Point mutations in a nanobody against a Desulfovibrionaceae phage tail assembly protein

Target, the phage tail assembly protein: MAEQTEVKKDVTYSPFTADYEDFDGKERKYTIRFRRPGRKELTTIAKASKAKQFDVMCNIITQIAHPDDAAQMKDIIKNEPVLAMSFVDTVFKKCGSGVVEPGN

Starting nanobody, numbered sequentially along the chain: EVQLVESGGGVVQPGGSLRLSCAASGFTVSDRNMYWYRQAAGIERELIASINSGGSPYYVDSVKGRFTISRDNSENTMYLQMNSLRAEDTGLYYCAALDESRRPGKLYWGQGTLVTVSS

Folding the sequences together gives this model.
């Protein structure tokens, strides 16, 4: 037994769901798991200009997504902007205001 | 009750400009994510621009650099400034707002305003 300390107990992923009913009454719904953003990520968002904040937040939510969900998160950002904005808002609480809190 | 009323559509020549307005009632425009869609004849509505509650804009590639989304909180109105208009920009333009006070969230929209780009 080489090591007993391989545990990464500081990395917990929680599921977040974004959904909405579109113009045709069809529900669009996705669930992505995220860890909490760290101090470094939150500082990066706070420094971004308003014009770039959404793009910065989208990059960060992809980085903090569970590795198995990251590709889906990228696809949502590209093809489902309504849901991407909802994920950004939910994960960071007040997207674009500079007030950022991790979601549960 | 949430209402959205678009205005500012009309007929312009290619290369021209128009400013669309989306007057909102029943909510404050800075409190929600808001969107502009357009619909050409025979095509599904397509998102062209959005602005989140914090004022951060997003544009699809086909309008980036030509269109600017903005809000005026004192008039509770969202705008779409459209420059360098092309024939392909012809269509019915809708504003929309996402209501997330319930689940699933519901996208509300107005009746649309017609933009025609022709010589």
């Amino acid at each position: 037994m080489a090591e007993q300390t391989e545990v990464k107990k500081d990395v917990t992923y929680s599921p977040f769901t974004a959904d909405y009913e579109d113009f045709d009454g069809k529900e669009r719904k996705y669930t992505i798991r995220f860890r909490r953003p760290g101090r470094k990520e939150l500082t990066t968002i706070a420094k971004a200009s308003k014009a770039k904040q959404f793009d910065v937040m989208c990059n960060i939510i992809t980085q903090i997504a569970h590795p198995d969900d990251a590709a889906q998160m990228k696809d949502i950002i590209k093809n489902e902007p309504v849901l991407a904005m909802s994920f950004v808002d939910t994960v960071f609480k007040k997207c674009g205001s500079g007030v950022v809190e991790p979601g549960n | 009750e949430v209402q959205l009323v678009e205005s500012g559509g009309g007929v312009v020549q290619p290369g021209g400009s128009l400013r669309l307005s989306c007057a909102a009632s029943g909510f404050t425009v800075s409190d929600r994510n808001m969107y502009w869609y357009r619909q050409a004849a025979g095509i599904e509505r397509e998102l062209i621009a959005s602005i989140n509650s914090g004022g951060s804009p997003y544009y699809v590639d086909s309008v980036k650099g030509r269109f600017t989304i903005s809000r005026d909180n004192s008039e509770n109105t969202m705008y779409l400034q459209m420059n360098s208009l092309r024939a392909e920009d012809t269509g019915l333009y809708y504003c929309a707002a996402l209501d997330e006070s319930r689940r699933p969230g519901k996208l509300y929209w107005g009746q649309g305003t017609l933009v025609t780009v022709s010589s």

Every structure and every effect on binding described here is computed, and none is measured.

Trial 1. G105A adds a methyl group in the binder's CDR3, where the glycine forms backbone-to-backbone hydrogen bonds with target D19 and E21. Computed binding is about the same, so the starting design remains the parent sequence. The alanine keeps both bonds and rests against target Y20, but binder E100 loses its hydrogen bond to target S86, and binder R103 its salt bridge to D19. The added packing and the lost polar contacts may offset each other, or may all count for little.

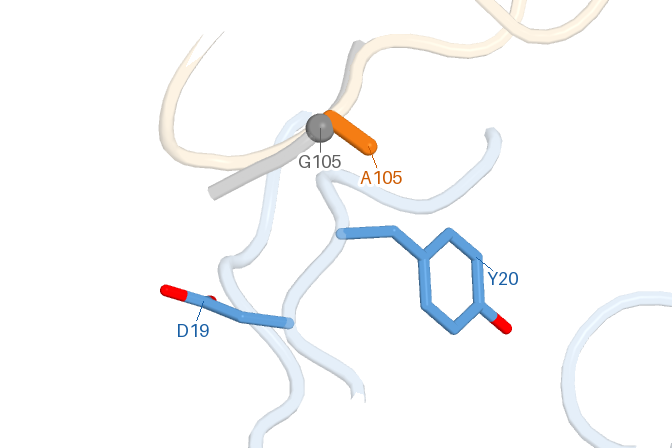
G105A beside target D19 and Y20, with the old side chain in gray, the new one in orange and target residues in blue. Here and below, any dashes link polar atoms that lie close in one sampled model; the text counts only contacts that most of the models share.

Trial 2. S50I replaces a small polar CDR2 residue that touches target M85. The mutation is predicted to stabilize the complex and joins the parent sequence. Isoleucine reaches target P81 as well as M85. Elsewhere, binder R45 gains a salt bridge to target D24, and binder L47 and Y94 meet target V82 and F23 respectively, while binder N33 and Y35 lose contact with M85. An aliphatic side chain plausibly suits this nonpolar stretch of helix, though the gain could also come from the wider rearrangement.

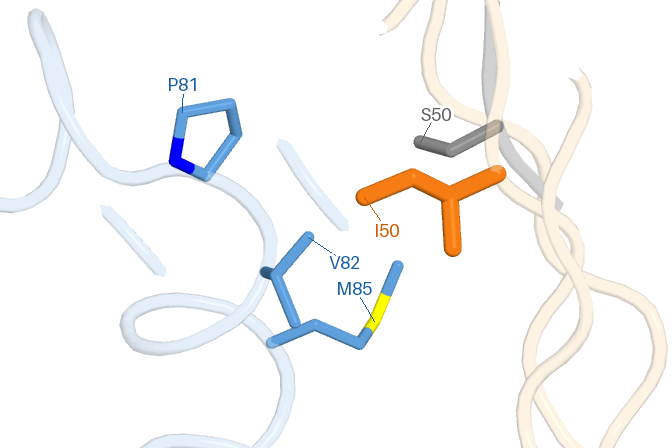
S50I with target P81, V82 and M85.

Trial 3. Y35I exchanges a CDR1 aromatic ring that lies against target V82 for a shorter, branched side chain. The modelled interaction gets stronger, and the parent sequence becomes S50I/Y35I. I35 only grazes V82, and binder L47 loses its contact there, while binder R103 gains packing against target D19. These contacts do not readily explain the improvement. One possibility is that removing a bulky ring lets the neighboring residues settle more comfortably onto the helix.

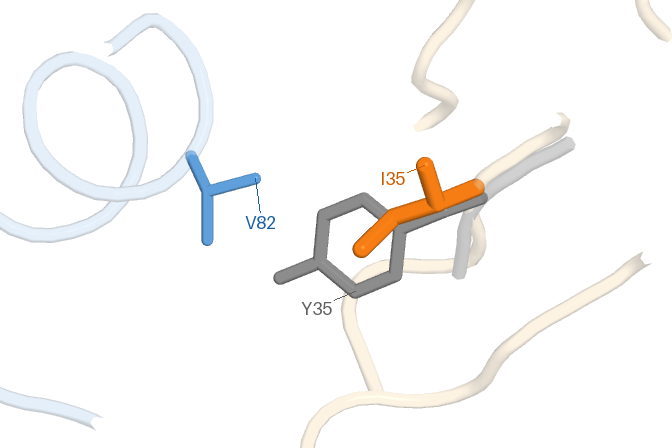
Y35I next to target V82.

Trial 4. G105D puts a carboxylate on the CDR3 residue whose backbone pairs with target D19 and E21. This variant is predicted to bind worse and is dropped. The backbone bonds survive, and the aspartate adds contact with target Y20 and a hydrogen bond to target S86, but its charge sits close to that of D19. Binder S56 and L98 gain packing while I50 and R103 lose some. Repulsion from the acidic target strand probably outweighs the added contacts.

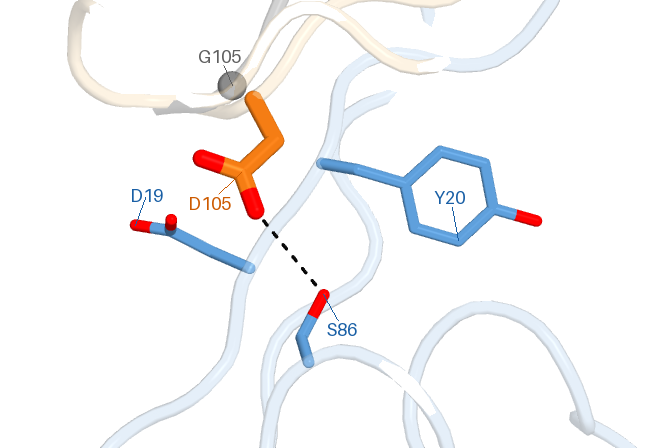
G105D among target D19, Y20 and S86.

Trial 5. I50P alters the CDR2 residue that now spans target P81, V82 and M85. Computed binding goes down, and I50 stays. Proline touches only M85, and two other CDR2 contacts disappear: binder N52 with M85, and binder P57 with target A51. Because proline restricts the backbone and has no amide hydrogen, the cost may come more from distorting CDR2 than from shortening the side chain.

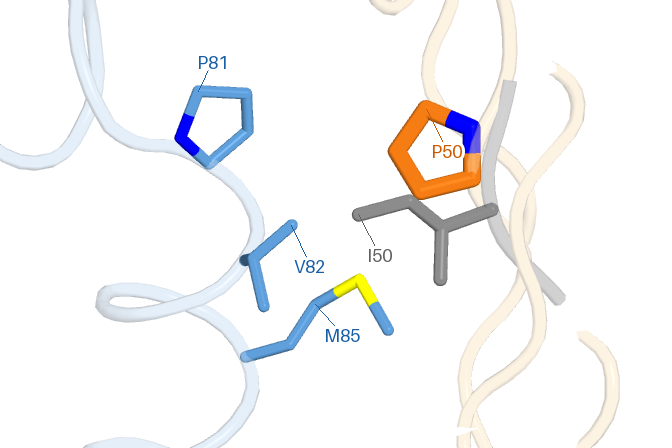
I50P facing target P81, V82 and M85.

Trial 6. N33Y enlarges a CDR1 residue that hydrogen-bonds to target D89. The variant underperforms in silico and is not kept. Tyrosine still bonds to D89, adds a hydrogen bond to the backbone of target M85, and lies across M85, S86 and D89. However, binder S56 loses its bond to the backbone of target F54, and binder R103 its packing on target D19. The large ring seems to win local contacts at the expense of the fit elsewhere.

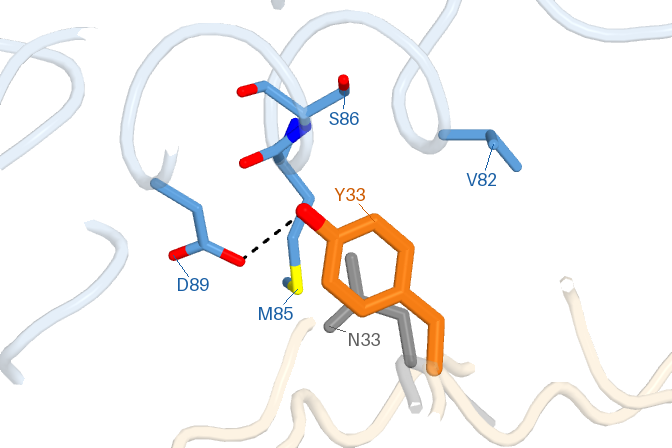
N33Y with target V82, M85, S86 and D89.

Trial 7. Y58F removes the hydroxyl from a CDR2 ring that sits against target F54 and P81. Predicted binding is essentially unchanged, and the parent sequence retains tyrosine. Phenylalanine makes the same contacts, with no changes elsewhere. This suggests that the ring does the work on this nonpolar surface and that the hydroxyl is dispensable.

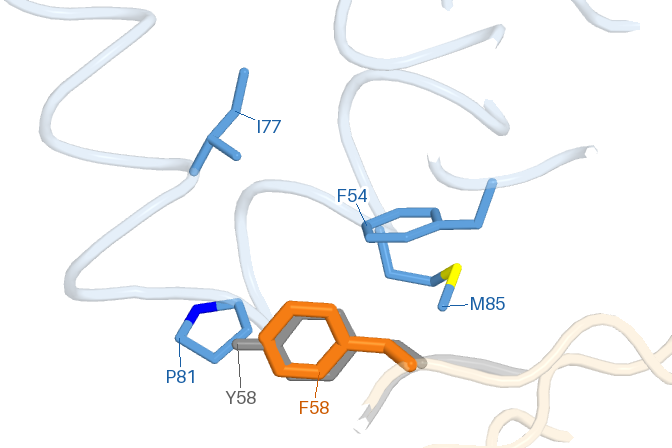
Y58F near target F54, I77, P81 and M85.

Trial 8. R103G strips the side chain from a CDR3 arginine that lies along target D19 and forms a salt bridge with it. The modelled interaction gets much weaker, so the mutation is discarded. Glycine hardly reaches D19, and binder L107 loses contact with target D22. The missing charge pair need not be the main cause. Glycine also gives the backbone much more freedom, which could make the loop harder to hold in its bound shape.

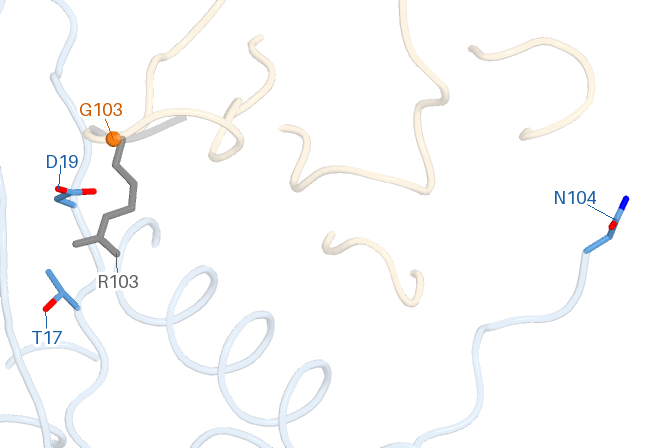
R103G with target T17, D19 and N104.

Trial 9. S56N lengthens a CDR2 residue that hydrogen-bonds to the target backbone at K50 and F54. Computed binding holds level, and the parent sequence is unchanged. Asparagine gives up both bonds and only brushes target K50, Q53, F54, M57 and M85, while binder N52 gains a hydrogen bond to target D89. The new bond may compensate, or the serine's bonds may offer little advantage over bonding to water.

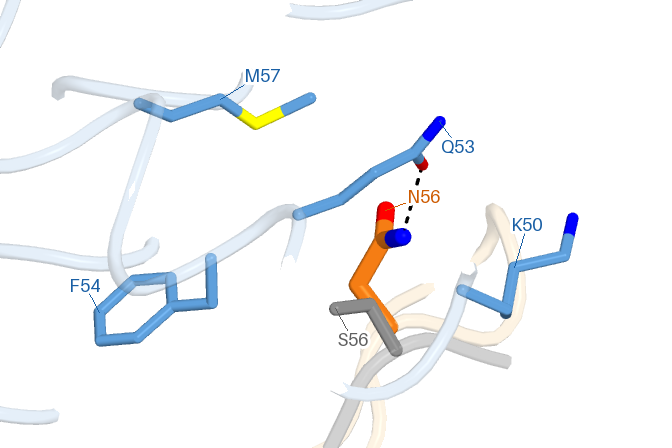
S56N beside target K50, Q53, F54 and M57.

Trial 10. L107I moves the branch point of a CDR3 side chain that contacts target Y20, D22 and F23. The mutation is predicted to destabilize the complex greatly, and leucine is retained. Isoleucine keeps Y20 and F23 and makes a backbone hydrogen bond with target E21, but it loses D22, and binder R103 no longer packs against target D19. These modest changes do not account for so large a penalty. Branching next to the backbone may fit poorly where CDR3 runs close to the target strand.

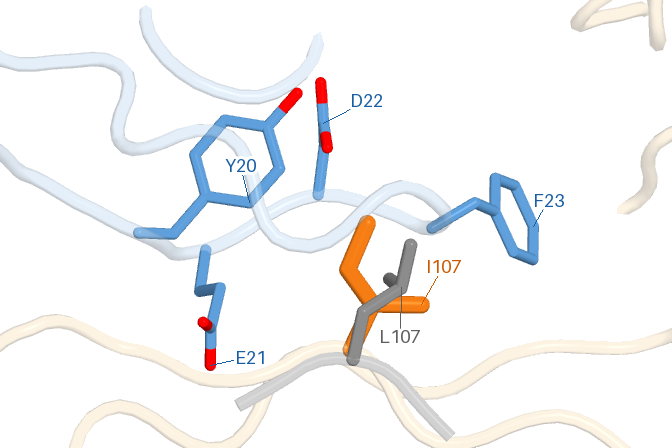
L107I along target Y20, E21, D22 and F23.

Trial 11. Y58P substitutes proline for the CDR2 ring that covers target F54 and P81. Computed binding drops steeply, and the variant is set aside. Proline makes only a glancing contact with target M85, and the nanobody shifts on the target. Binder S56 loses its bonds to the backbone of target K50 and F54, and binder P57 leaves target A51. Both the missing ring and the new backbone constraint probably contribute, though this trial cannot separate them.

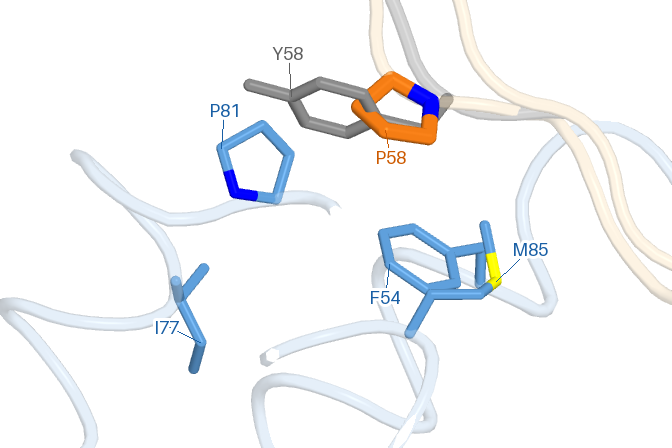
Y58P with target F54, I77, P81 and M85.

Trial 12. G54W places an indole on a CDR2 glycine whose backbone hydrogen-bonds to target K50. The result is predicted to bind worse than the parent sequence and is not carried forward. The backbone bond persists and tryptophan adds packing against target M57, so the contacts do not explain the decline. The loop may need a backbone conformation that glycine adopts more easily.

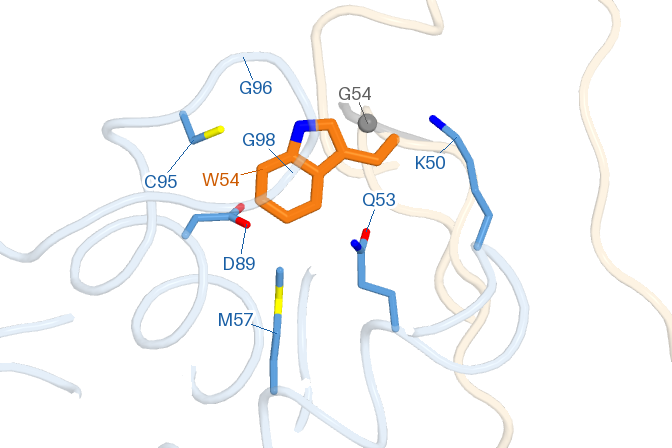
G54W with target K50, Q53, M57, D89, C95, G96 and G98.

Trial 13. I50S restores the starting serine, now alongside I35, in place of the isoleucine that contacts target P81, V82 and M85. The two versions perform about equally in silico, and I50 remains in the parent sequence. Serine touches only M85, and binder N52 loses that residue, but binder I35 picks up M85 and binder L98 picks up V82. Neighbors appear able to cover the vacated surface. The advantage of isoleucine in trial 2 therefore seems to depend on context, since position 35 is a tyrosine in that comparison.

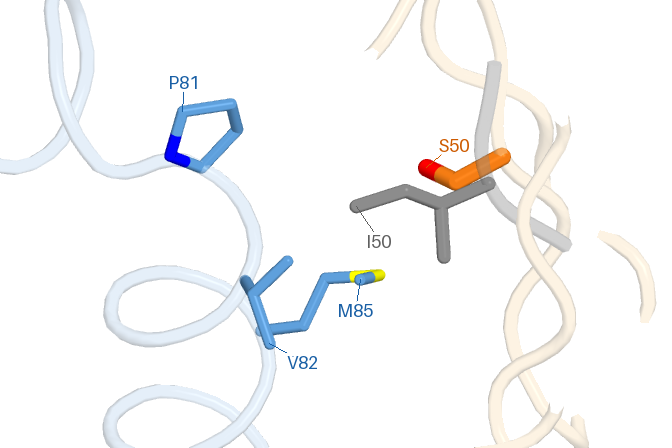
I50S opposite target P81, V82 and M85.

Trial 14. N33R brings a positive charge to the CDR1 position that hydrogen-bonds to target D89. This variant underperforms by a wide margin in silico, and N33 is kept. Arginine forms a salt bridge with D89, hydrogen-bonds to target S86 and lies against target M85, yet binder S56 loses its bond to the backbone of target F54. Tyrosine at position 33 costs the same bond. The site probably has little room for a large side chain, even one with a complementary charge.

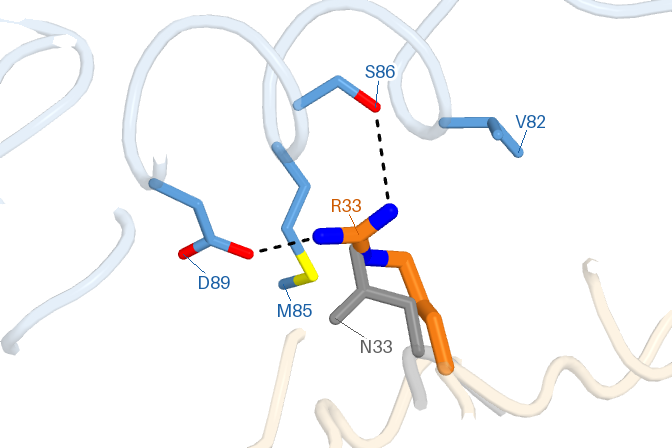
N33R near target V82, M85, S86 and D89.

Trial 15. P104E replaces a CDR3 proline that nestles against target D19, Y20 and E27. The modelled interaction weakens sharply, and proline stays. Glutamate still touches D19 and Y20, but its charge lies near target E21 and E27. Binder R103 loses both its packing and its salt bridge with D19, although binder E100 is no longer close to the like charge of target D89. Repulsion from the acidic strands, together with the loss of proline's rigidity, is the likely cause.

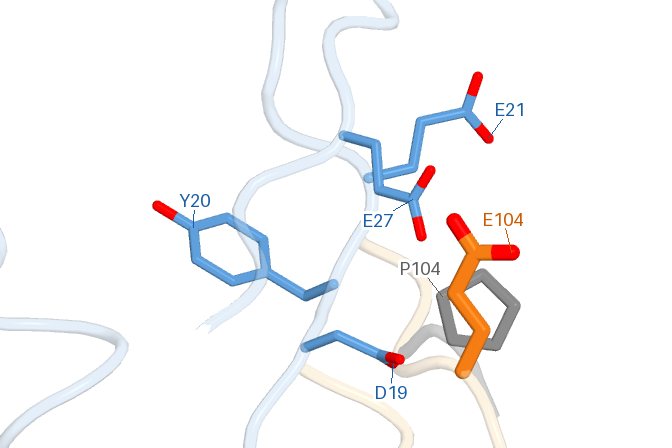
P104E among target D19, Y20, E21 and E27.

Trial 16. R103P puts proline in place of the CDR3 arginine that packs and pairs its charge with target D19. There is no appreciable change in computed binding, and the parent sequence keeps arginine. Proline makes almost no contact with D19, so the salt bridge appears dispensable. Glycine gives up the same interactions in trial 8 at a large cost, and the contrast suggests that restraining the loop matters more here than charge.

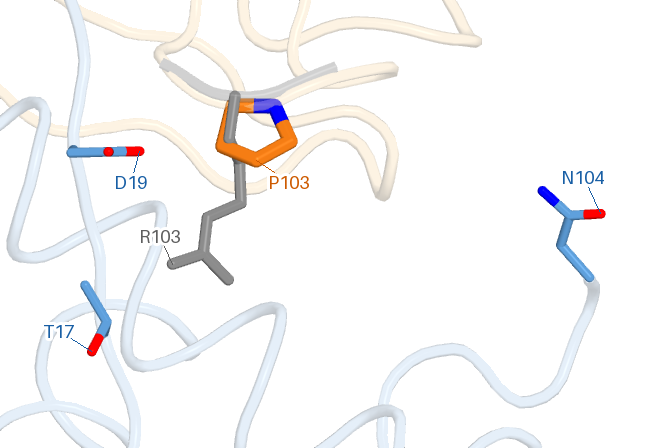
R103P beside target T17, D19 and N104.

Trial 17. L98G removes a CDR3 side chain that rests on target Y20. The variant is predicted to bind far worse and is dropped. Glycine has no persistent contact with the target. Binder Y37 loses target F23, and binder E100 loses both its bond to target S86 and its proximity to D89, while binder L47 gains target V82. Leucine likely both covers Y20 and supports the base of CDR3, whereas glycine would leave a gap and a looser loop.

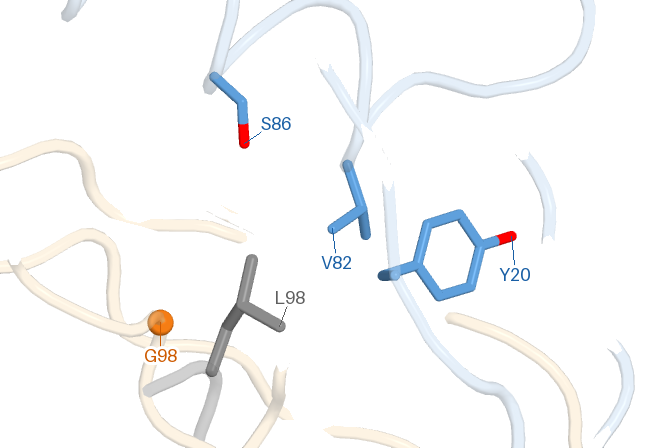
L98G with target Y20, V82 and S86.

The best design overall is S50I/Y35I: EVQLVESGGGVVQPGGSLRLSCAASGFTVSDRNMIWYRQAAGIERELIAIINSGGSPYYVDSVKGRFTISRDNSENTMYLQMNSLRAEDTGLYYCAALDESRRPGKLYWGQGTLVTVSS

It is predicted to bind far better than the starting nanobody, with moderate confidence in the modelled interface.

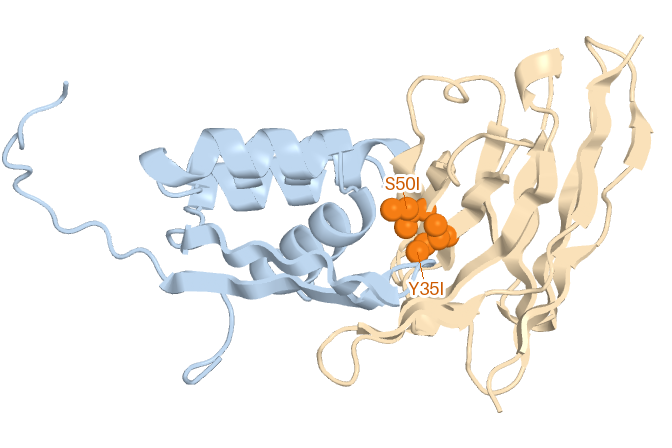
The whole final complex, with the target in pale blue, the binder in pale orange and the side chains changed by S50I/Y35I as orange spheres.

The predictions favor a binder that covers two parts of this target. One is the stretch from target D19 to D24, which is acidic but also presents the rings of Y20 and F23. Binder G105 pairs with its backbone, and alanine is tolerated there. Leucine is favored at binder 98 and at 107, where even isoleucine is costly. Proline is preferred over glutamate at 104, and 103 accepts arginine or proline but not glycine. Framework residues Y37, R45, Y94 and W109 surround target F23 in the model, although none is tested by mutation.

The other is the nonpolar helical surface formed by target F54, P81, V82 and M85. Here the predictions favor an aromatic ring at binder 58 and isoleucine over tyrosine at 35. With I35 present, position 50 takes isoleucine or serine, and 56 takes serine or asparagine. At the edges, a compact asparagine at 33 and glycine at 54 fare better than the large residues tried.

Predicted binding is best preserved by avoiding acidic side chains at binder 104 and 105, glycine at 98 and 103, proline at 50 and 58, and bulk at 33 and 54, even when that bulk adds contacts.